A tryptophan, its broad indole ring offered from the side of a helix, marks the binding site on the target, an archaeal ArnR1-like winged helix-turn-helix domain-containing protein. The binder is an 84-residue minibinder. Every structure and every effect on binding described here is a computed estimate, plausible but never measured.

Target sequence: MNPMRRQRDFPVTLYRILLYLSRMRSKDKNTKRLIRIERATGVDRKELKKILNSLVEAELVDIIDSGEVGRGGHPRVHWEITEAGKVWRSDIGRFIQLGQKMGEYPRSFFFLPSDEL

Starting binder: SMDDAIDKVDNMTESYDKALEKLIAMGEAGKAAGRQVVRNAINSLADVISQGKEVSSDAEKFKIFLEKLSAFFTKMENYAKKLQ

Computed backbone of the complex, before any changes:
Amino acid sequence: MNPMRRQRDFPVTLYRILLYLSRMRSKDKNTKRLIRIERATGVDRKELKKILNSLVEAELVDIIDSGEVGRGGHPRVHWEITEAGKVWRSDIGRFIQLGQKMGEYPRSFFFLPSDEL
Amino acid sequence: SMDDAIDKVDNMTESYDKALEKLIAMGEAGKAAGRQVVRNAINSLADVISQGKEVSSDAEKFKIFLEKLSAFFTKMENYAKKLQ
Repeated sequence: MNPMRRQRDFPVTLYRILLYLSRMRSKDKNTKRLIRIERATGVDRKELKKILNSLVEAELVDIIDSGEVGRGGHPRVHWEITEAGKVWRSDIGRFIQLGQKMGEYPRSFFFLPSDEL
Repeated sequence: SMDDAIDKVDNMTESYDKALEKLIAMGEAGKAAGRQVVRNAINSLADVISQGKEVSSDAEKFKIFLEKLSAFFTKMENYAKKLQ
């Protein structure tokens, strides 16, 4: 069995998740729920949960419980980038830029998959 | 593991520092090879970061890993400038 793996590097995946969470519209809590992050980044929901949990444990992202209950009785949660997360987003962005300058990464690695539509 | 990823970044940093310092010392004659070594370093590091998808829940080690990545990024940027 071959899982459908994305061709994109994990650094680009991390960058895109952090980029989305730091966008100007990210002040709207609804845009930072799991399904919205999934749609914007193109990261499979299962993998996205794992990545977000790691980022929360590393204090690069906070998970926020609004106190509301969503569909199916589950807590309504969203994610917020921290100041440390913004610093690391900048660091990984520098790495991607160096890769592009040296001819190893395409320019599209800086854009969300949704931007390519 | 996270320990393996951290060790890998440390070993890469040492190896690439040695190689790049030698090539930079050669002046113009070392620039093409030096730029290729930087390209190889970028690809090697991307592989290590991609393996980090399997990152453990050990937050302290993950922070150490990220610090070492940032240091490596900075070194490769500086080397790339010297090899222009």

The binder meets the target with its second and third helices. Helix 2 runs from target M102 and E104, across F95, to F10 and P11. Helix 3 passes from target A58 over the tryptophan, W88, to the charged pair D91 and R94. Each mutant is built on the best design so far, the working design, and compared with it.

F73Y comes out level with the starting binder in the prediction and is not kept. The phenylalanine on helix 3 lies against target D91, I92 and F95. Tyrosine, with its added hydroxyl, stays on target F95 but shifts toward R94 and L98, while binder K63 loses its salt bridge to target E59. One arrangement seems about as good as the other.

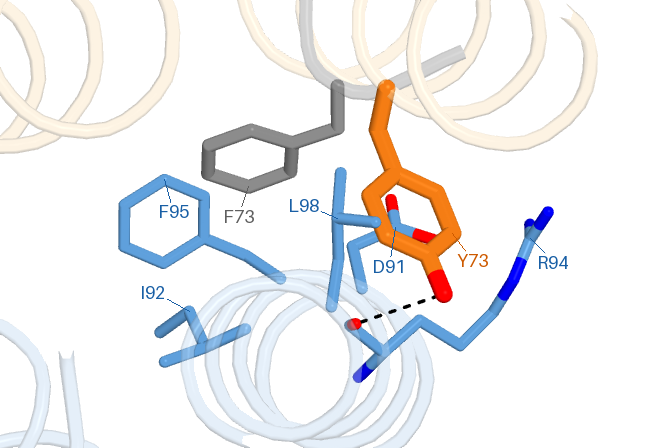
F73Y, with the old side chain in gray, the new in orange, and target D91, I92, R94, F95 and L98 in blue. Dashes in these pictures mark polar contacts in a single prediction; the text goes by what most predictions agree on, which may be fewer bonds.

L66Q comes out ahead in the prediction and becomes the working design. Leucine and the more polar glutamine both rest on target W88 from helix 3. Elsewhere, binder A46 and S50 settle against the target's R8 to P11 stretch, and the salt bridge from binder K63 disappears. The binder may sit a little differently, but the contact at position 66 does not itself explain the gain.

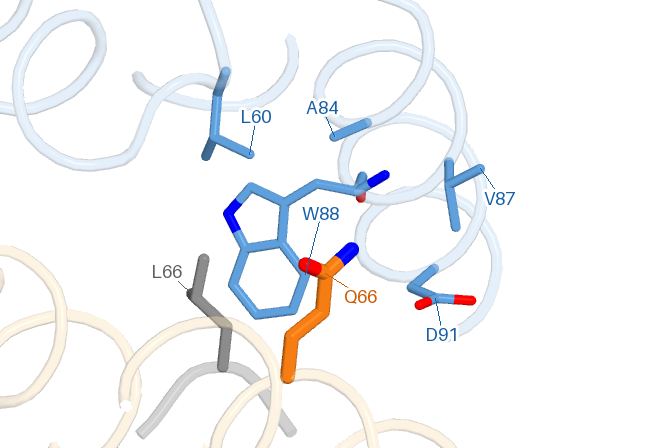
L66Q beside target L60, A84, V87, W88 and D91.

With L69I the prediction is essentially unchanged, so leucine stays. This helix 3 position also leans on target W88, and isoleucine, equal in size but branched nearer the backbone, preserves the contact. The indole appears to accept either shape.

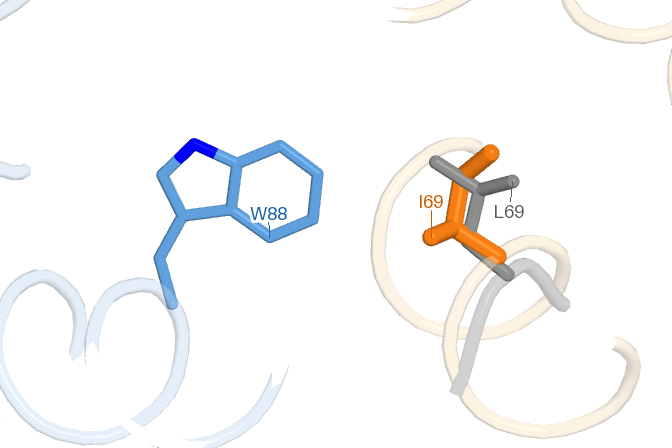
L69I next to target W88.

I49Y falls far behind in the prediction and is dropped. From helix 2, isoleucine fits against target P11 and F95, and tyrosine reaches further, to W88 and I92 as well. Touching more of the target is evidently not the same as fitting it. A rigid ring may crowd this hydrophobic spot, and burying a hydroxyl there could add to the cost.

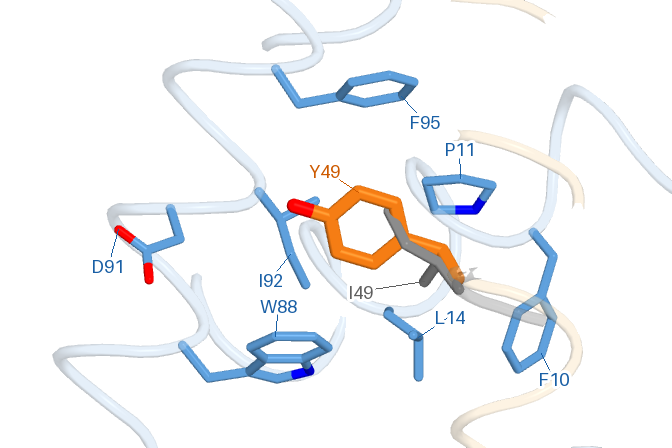
I49Y among target F10, P11, L14, W88, I92 and F95.

K53M comes out far ahead in the prediction and is carried forward. Near the end of helix 2, lysine contacts target F10 and S54. Methionine keeps these, extends to target L14, L55 and W88, and forms a backbone hydrogen bond with S54. The likely reason for the gain is that this largely hydrophobic patch now receives a nonpolar side chain in place of a charge that prefers water.

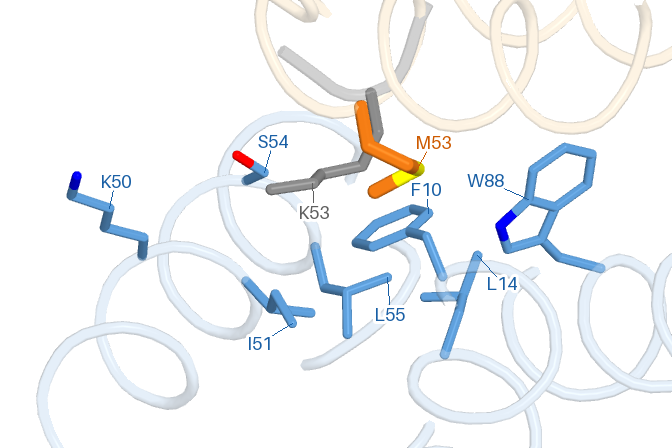
K53M with target F10, L14, S54, L55 and W88.

The prediction puts K81G level with the working design, which keeps its lysine. Late in helix 3, this residue only grazes target K101, and glycine does the same. There seems to be little interaction here to lose.

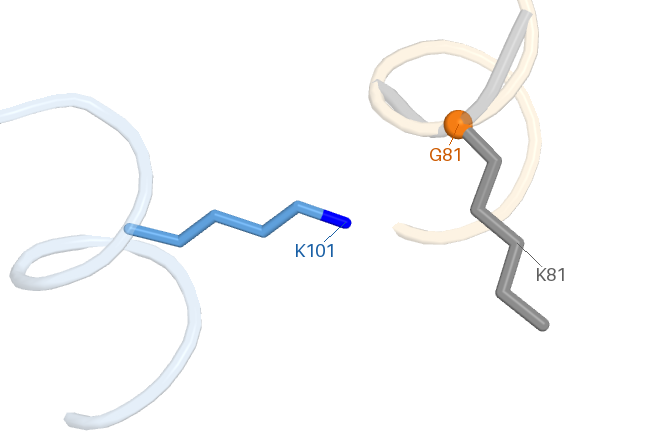
K81G near target K101.

D47G makes no real difference to the prediction and is set aside. The aspartate on helix 2 brushes target Q7, whereas glycine has no lasting contact with the target. The carboxylate appears to contribute little from the edge of the site.

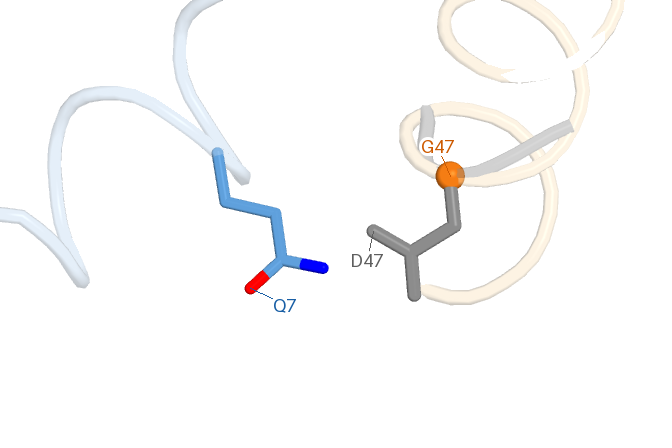
D47G near target Q7.

M76V+K81E ties with the working design in the prediction, and neither replacement is kept. Both lie on helix 3, where valine skims target L98 just as methionine does, and glutamate loses lysine's faint contact with target K101. Reversing a charge near a lysine might suggest a salt bridge, but none forms in the model.

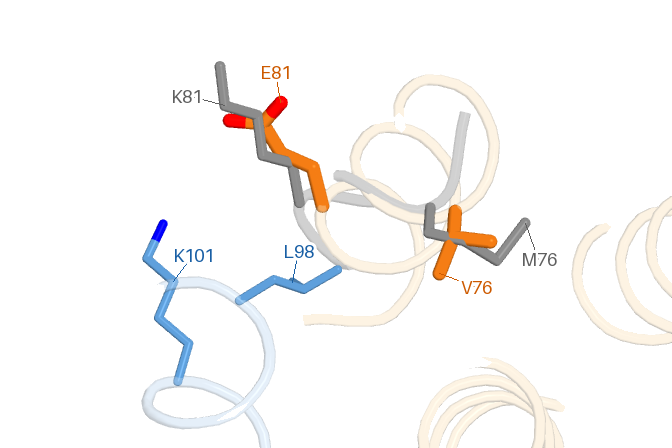
M76V+K81E with target L98 and K101.

R39H+D47N comes out behind in the prediction and is discarded. On helix 2, the long arginine lies along target M102 and E104. Histidine hydrogen bonds to E104 but gives up M102, and binder N43 loses its own hydrogen bond to that glutamate. Asparagine at 47 remains as marginal to target Q7 as aspartate is. The contacts point to position 39 as the cause, though the pair does not isolate it.

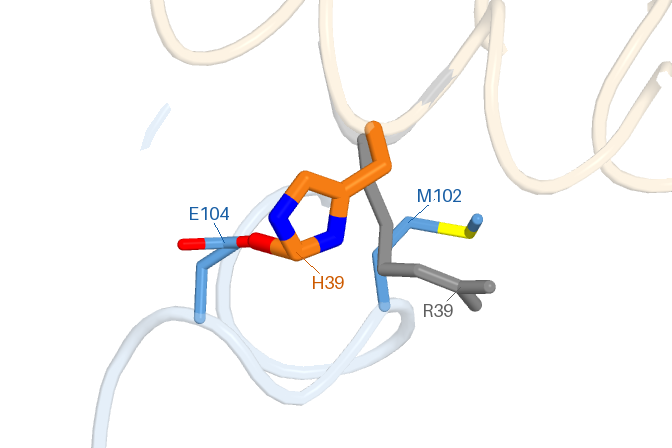
R39H beside target M102 and E104.

L45G+S56V moves ahead in the prediction, and both replacements enter the working design. Glycine on helix 2 surrenders most of leucine's contact with target F95, while the neighbouring binder A46 now meets that ring. In the loop between helices 2 and 3, serine hardly reaches target S54, E57 and A58, but valine sits against them. Added nonpolar surface in the loop may help, as may a closer approach of helix 2, and the credit cannot be divided.

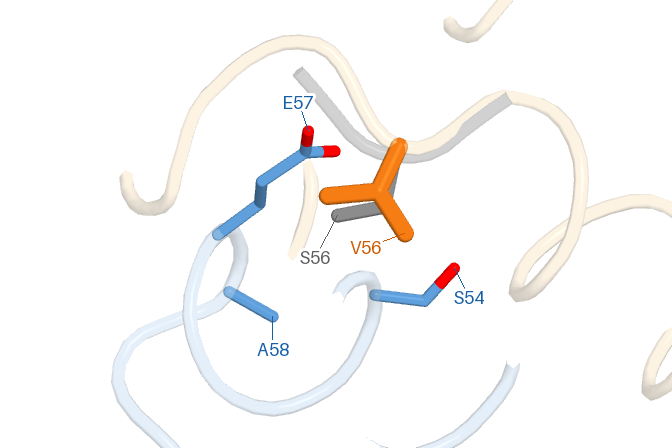
S56V with target S54, E57 and A58.

For F73V the predicted outcome is a draw, and phenylalanine remains. Valine holds on to target F95 and exchanges D91 for R94, while binder F65 comes into contact with target W88. An aromatic ring appears unnecessary at 73, since a much smaller side chain does about as well.

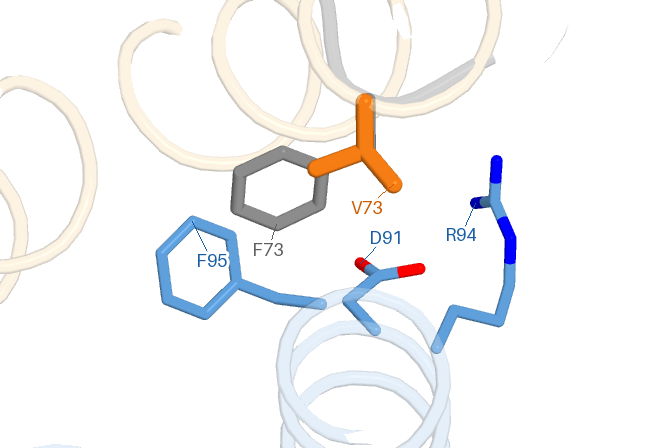
F73V beside target D91, R94 and F95.

R39K+Q66G comes out even in the prediction and is not adopted. Lysine, long and positive like arginine, keeps the contacts with target M102 and E104. In the working design, Q66 both rests on target W88 and hydrogen bonds to D91; glycine loses the bond and most of the packing. Binder F65 moves onto the indole, which may compensate.

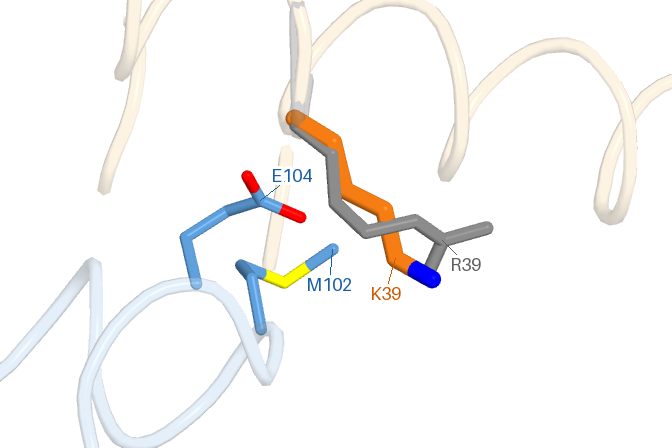
R39K beside target M102 and E104.

V38F+E77W neither gains nor loses ground in the prediction, so the working design stands. Phenylalanine on helix 2 adds target L98 to valine's contact with M102. Tryptophan on helix 3 gives up the salt bridge to target R94 and spreads over Q97, L98 and K101. Meanwhile binder R39 and I42 lose touch with target M102, so the larger rings seem to trade one set of interactions for another.

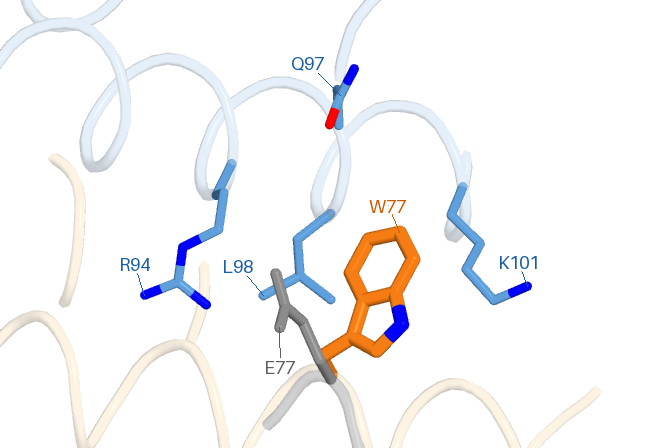
E77W with target R94, Q97, L98 and K101.

The prediction places N43Q+I49W far behind, and the pair is dropped. Glutamine on helix 2 retains asparagine's hydrogen bonds to target R8 and E104. Tryptophan at 49 leaves target F10 and reaches L14 and W88, while binder A46, L69 and F73 each lose a contact, as though the ring were wedging the surfaces apart. N43Q cannot be cleared, but the resemblance to I49Y suggests that bulk at 49 is the problem.

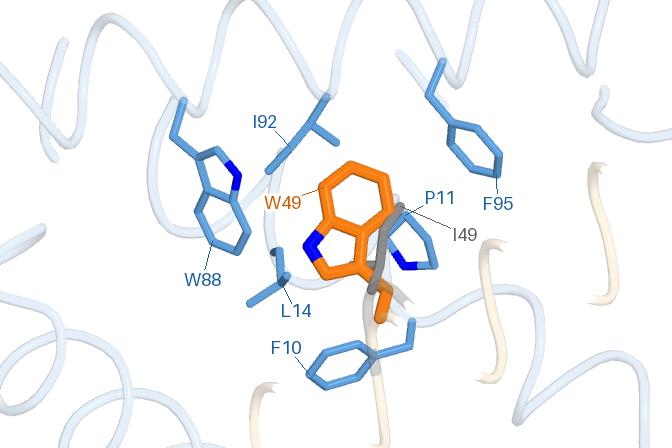
I49W among target F10, P11, L14, W88, I92 and F95.

Q66K comes out level in the prediction, leaving glutamine in place. Lysine stays on target W88 and reaches L60, but loses the hydrogen bond to D91 without forming a salt bridge. Together with the mutant containing Q66G, this suggests that the bond is dispensable.

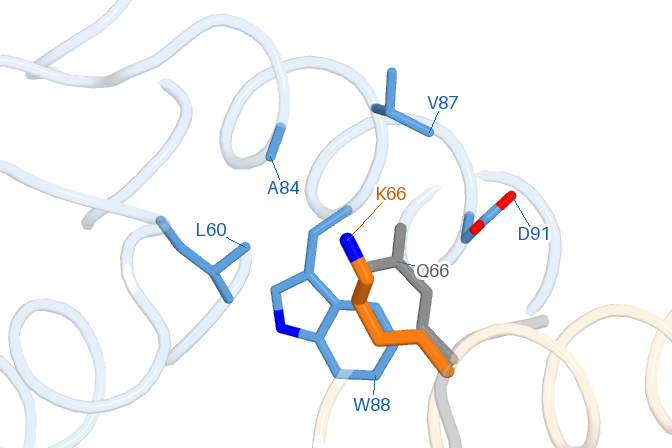
Q66K beside target L60, A84, V87, W88 and D91.

F62W leaves the prediction about where it is and is not carried forward. Early in helix 3, either ring covers target A58, L60 and W88. This position apparently has room for a larger aromatic, unlike 49, but draws no benefit from it.

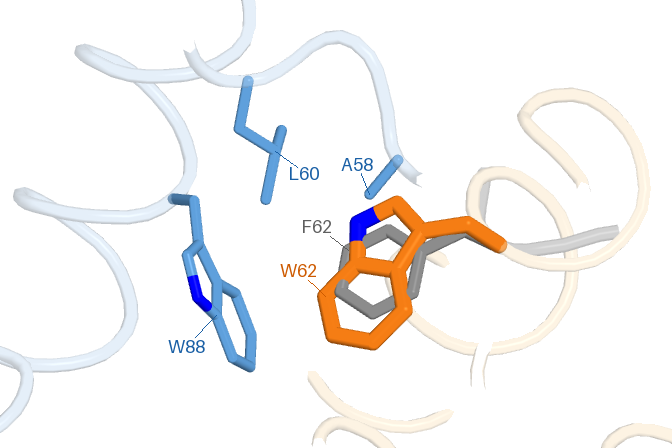
F62W with target A58, L60 and W88.

In the prediction M53V keeps pace with the working design, which retains methionine. Valine preserves the contacts with target F10 and W88 and the backbone hydrogen bond to S54, but no longer reaches L14 or L55. This refines the lesson of K53M: exchanging the charge for a nonpolar group probably matters more than methionine's length.

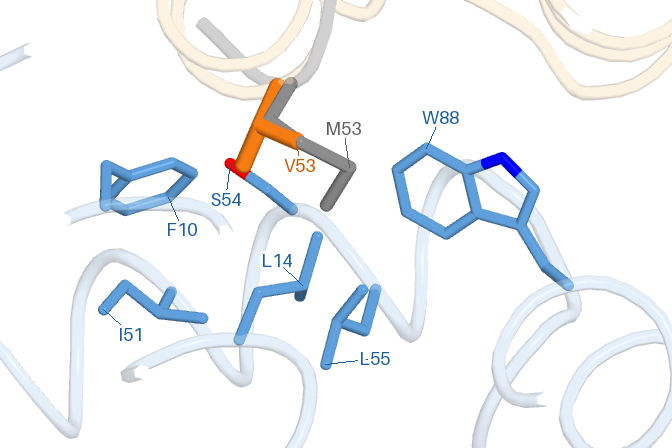
M53V with target F10, L14, S54, L55 and W88.

M53I+F62I comes out behind in the prediction and is not kept. Isoleucine at 53 makes the same contacts as the tolerated valine. At 62, isoleucine still meets target A58 and W88 but loses L60. Removal of the broad aromatic ring is therefore the likelier cause, although shortening both side chains around the target's tryptophan at once could also be responsible.

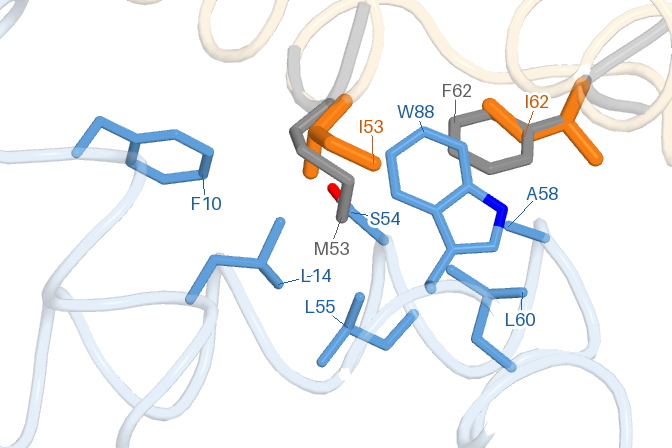
M53I+F62I with target F10, L14, S54, L55, A58, L60 and W88.

F73N is on a par with the working design in the prediction, and phenylalanine stays. Asparagine still touches target F95 but not D91, and binder S70 loses its hydrogen bond to that aspartate. Tyrosine, valine and asparagine all fare alike at 73, so this position seems to ask little of its side chain despite lying within the interface.

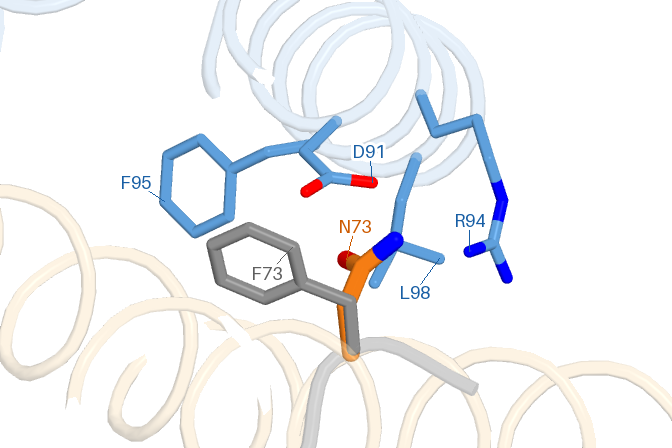
F73N beside target D91, R94, F95 and L98.

The best design overall carries L45G+K53M+S56V+L66Q. It comes out far ahead of the starting binder in the prediction, and its interface is modelled with confidence.

Final binder: SMDDAIDKVDNMTESYDKALEKLIAMGEAGKAAGRQVVRNAINSGADVISQGMEVVSDAEKFKIFQEKLSAFFTKMENYAKKLQ

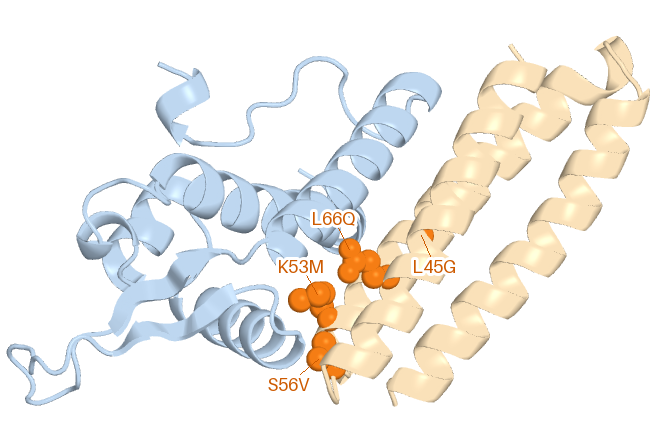
The final complex, with the target in pale blue, the binder in pale orange, and side chains that differ from the start as orange spheres.

What the predictions favor against this target is, above all, nonpolar side chains of suitable size on the surface formed by its F10, P11, L14, W88, I92 and F95. Binder position 53 wants an uncharged, hydrophobic residue, with methionine or valine serving. Position 49 does best with the compact isoleucine, and 62 appears to prefer an aromatic ring that spans target A58, L60 and W88. Valine in the loop at 56 is favored together with glycine at 45.

Toward the other end of the site, binder I42, which is never varied, sits against target F95, L98 and M102. A long, positive side chain at binder 39 and an amide at 43 attend to target E104, while binder S70, T74 and E77 supply polar partners for target R94. At binder 66, glutamine is favored over leucine, and lysine does as well. Positions 47, 73 and 81 are permissive and show no gain from the replacements tried. The predictions argue most strongly against a large aromatic at 49 or a lysine at 53, and more tentatively, from paired replacements, against histidine at 39 or loss of the ring at 62.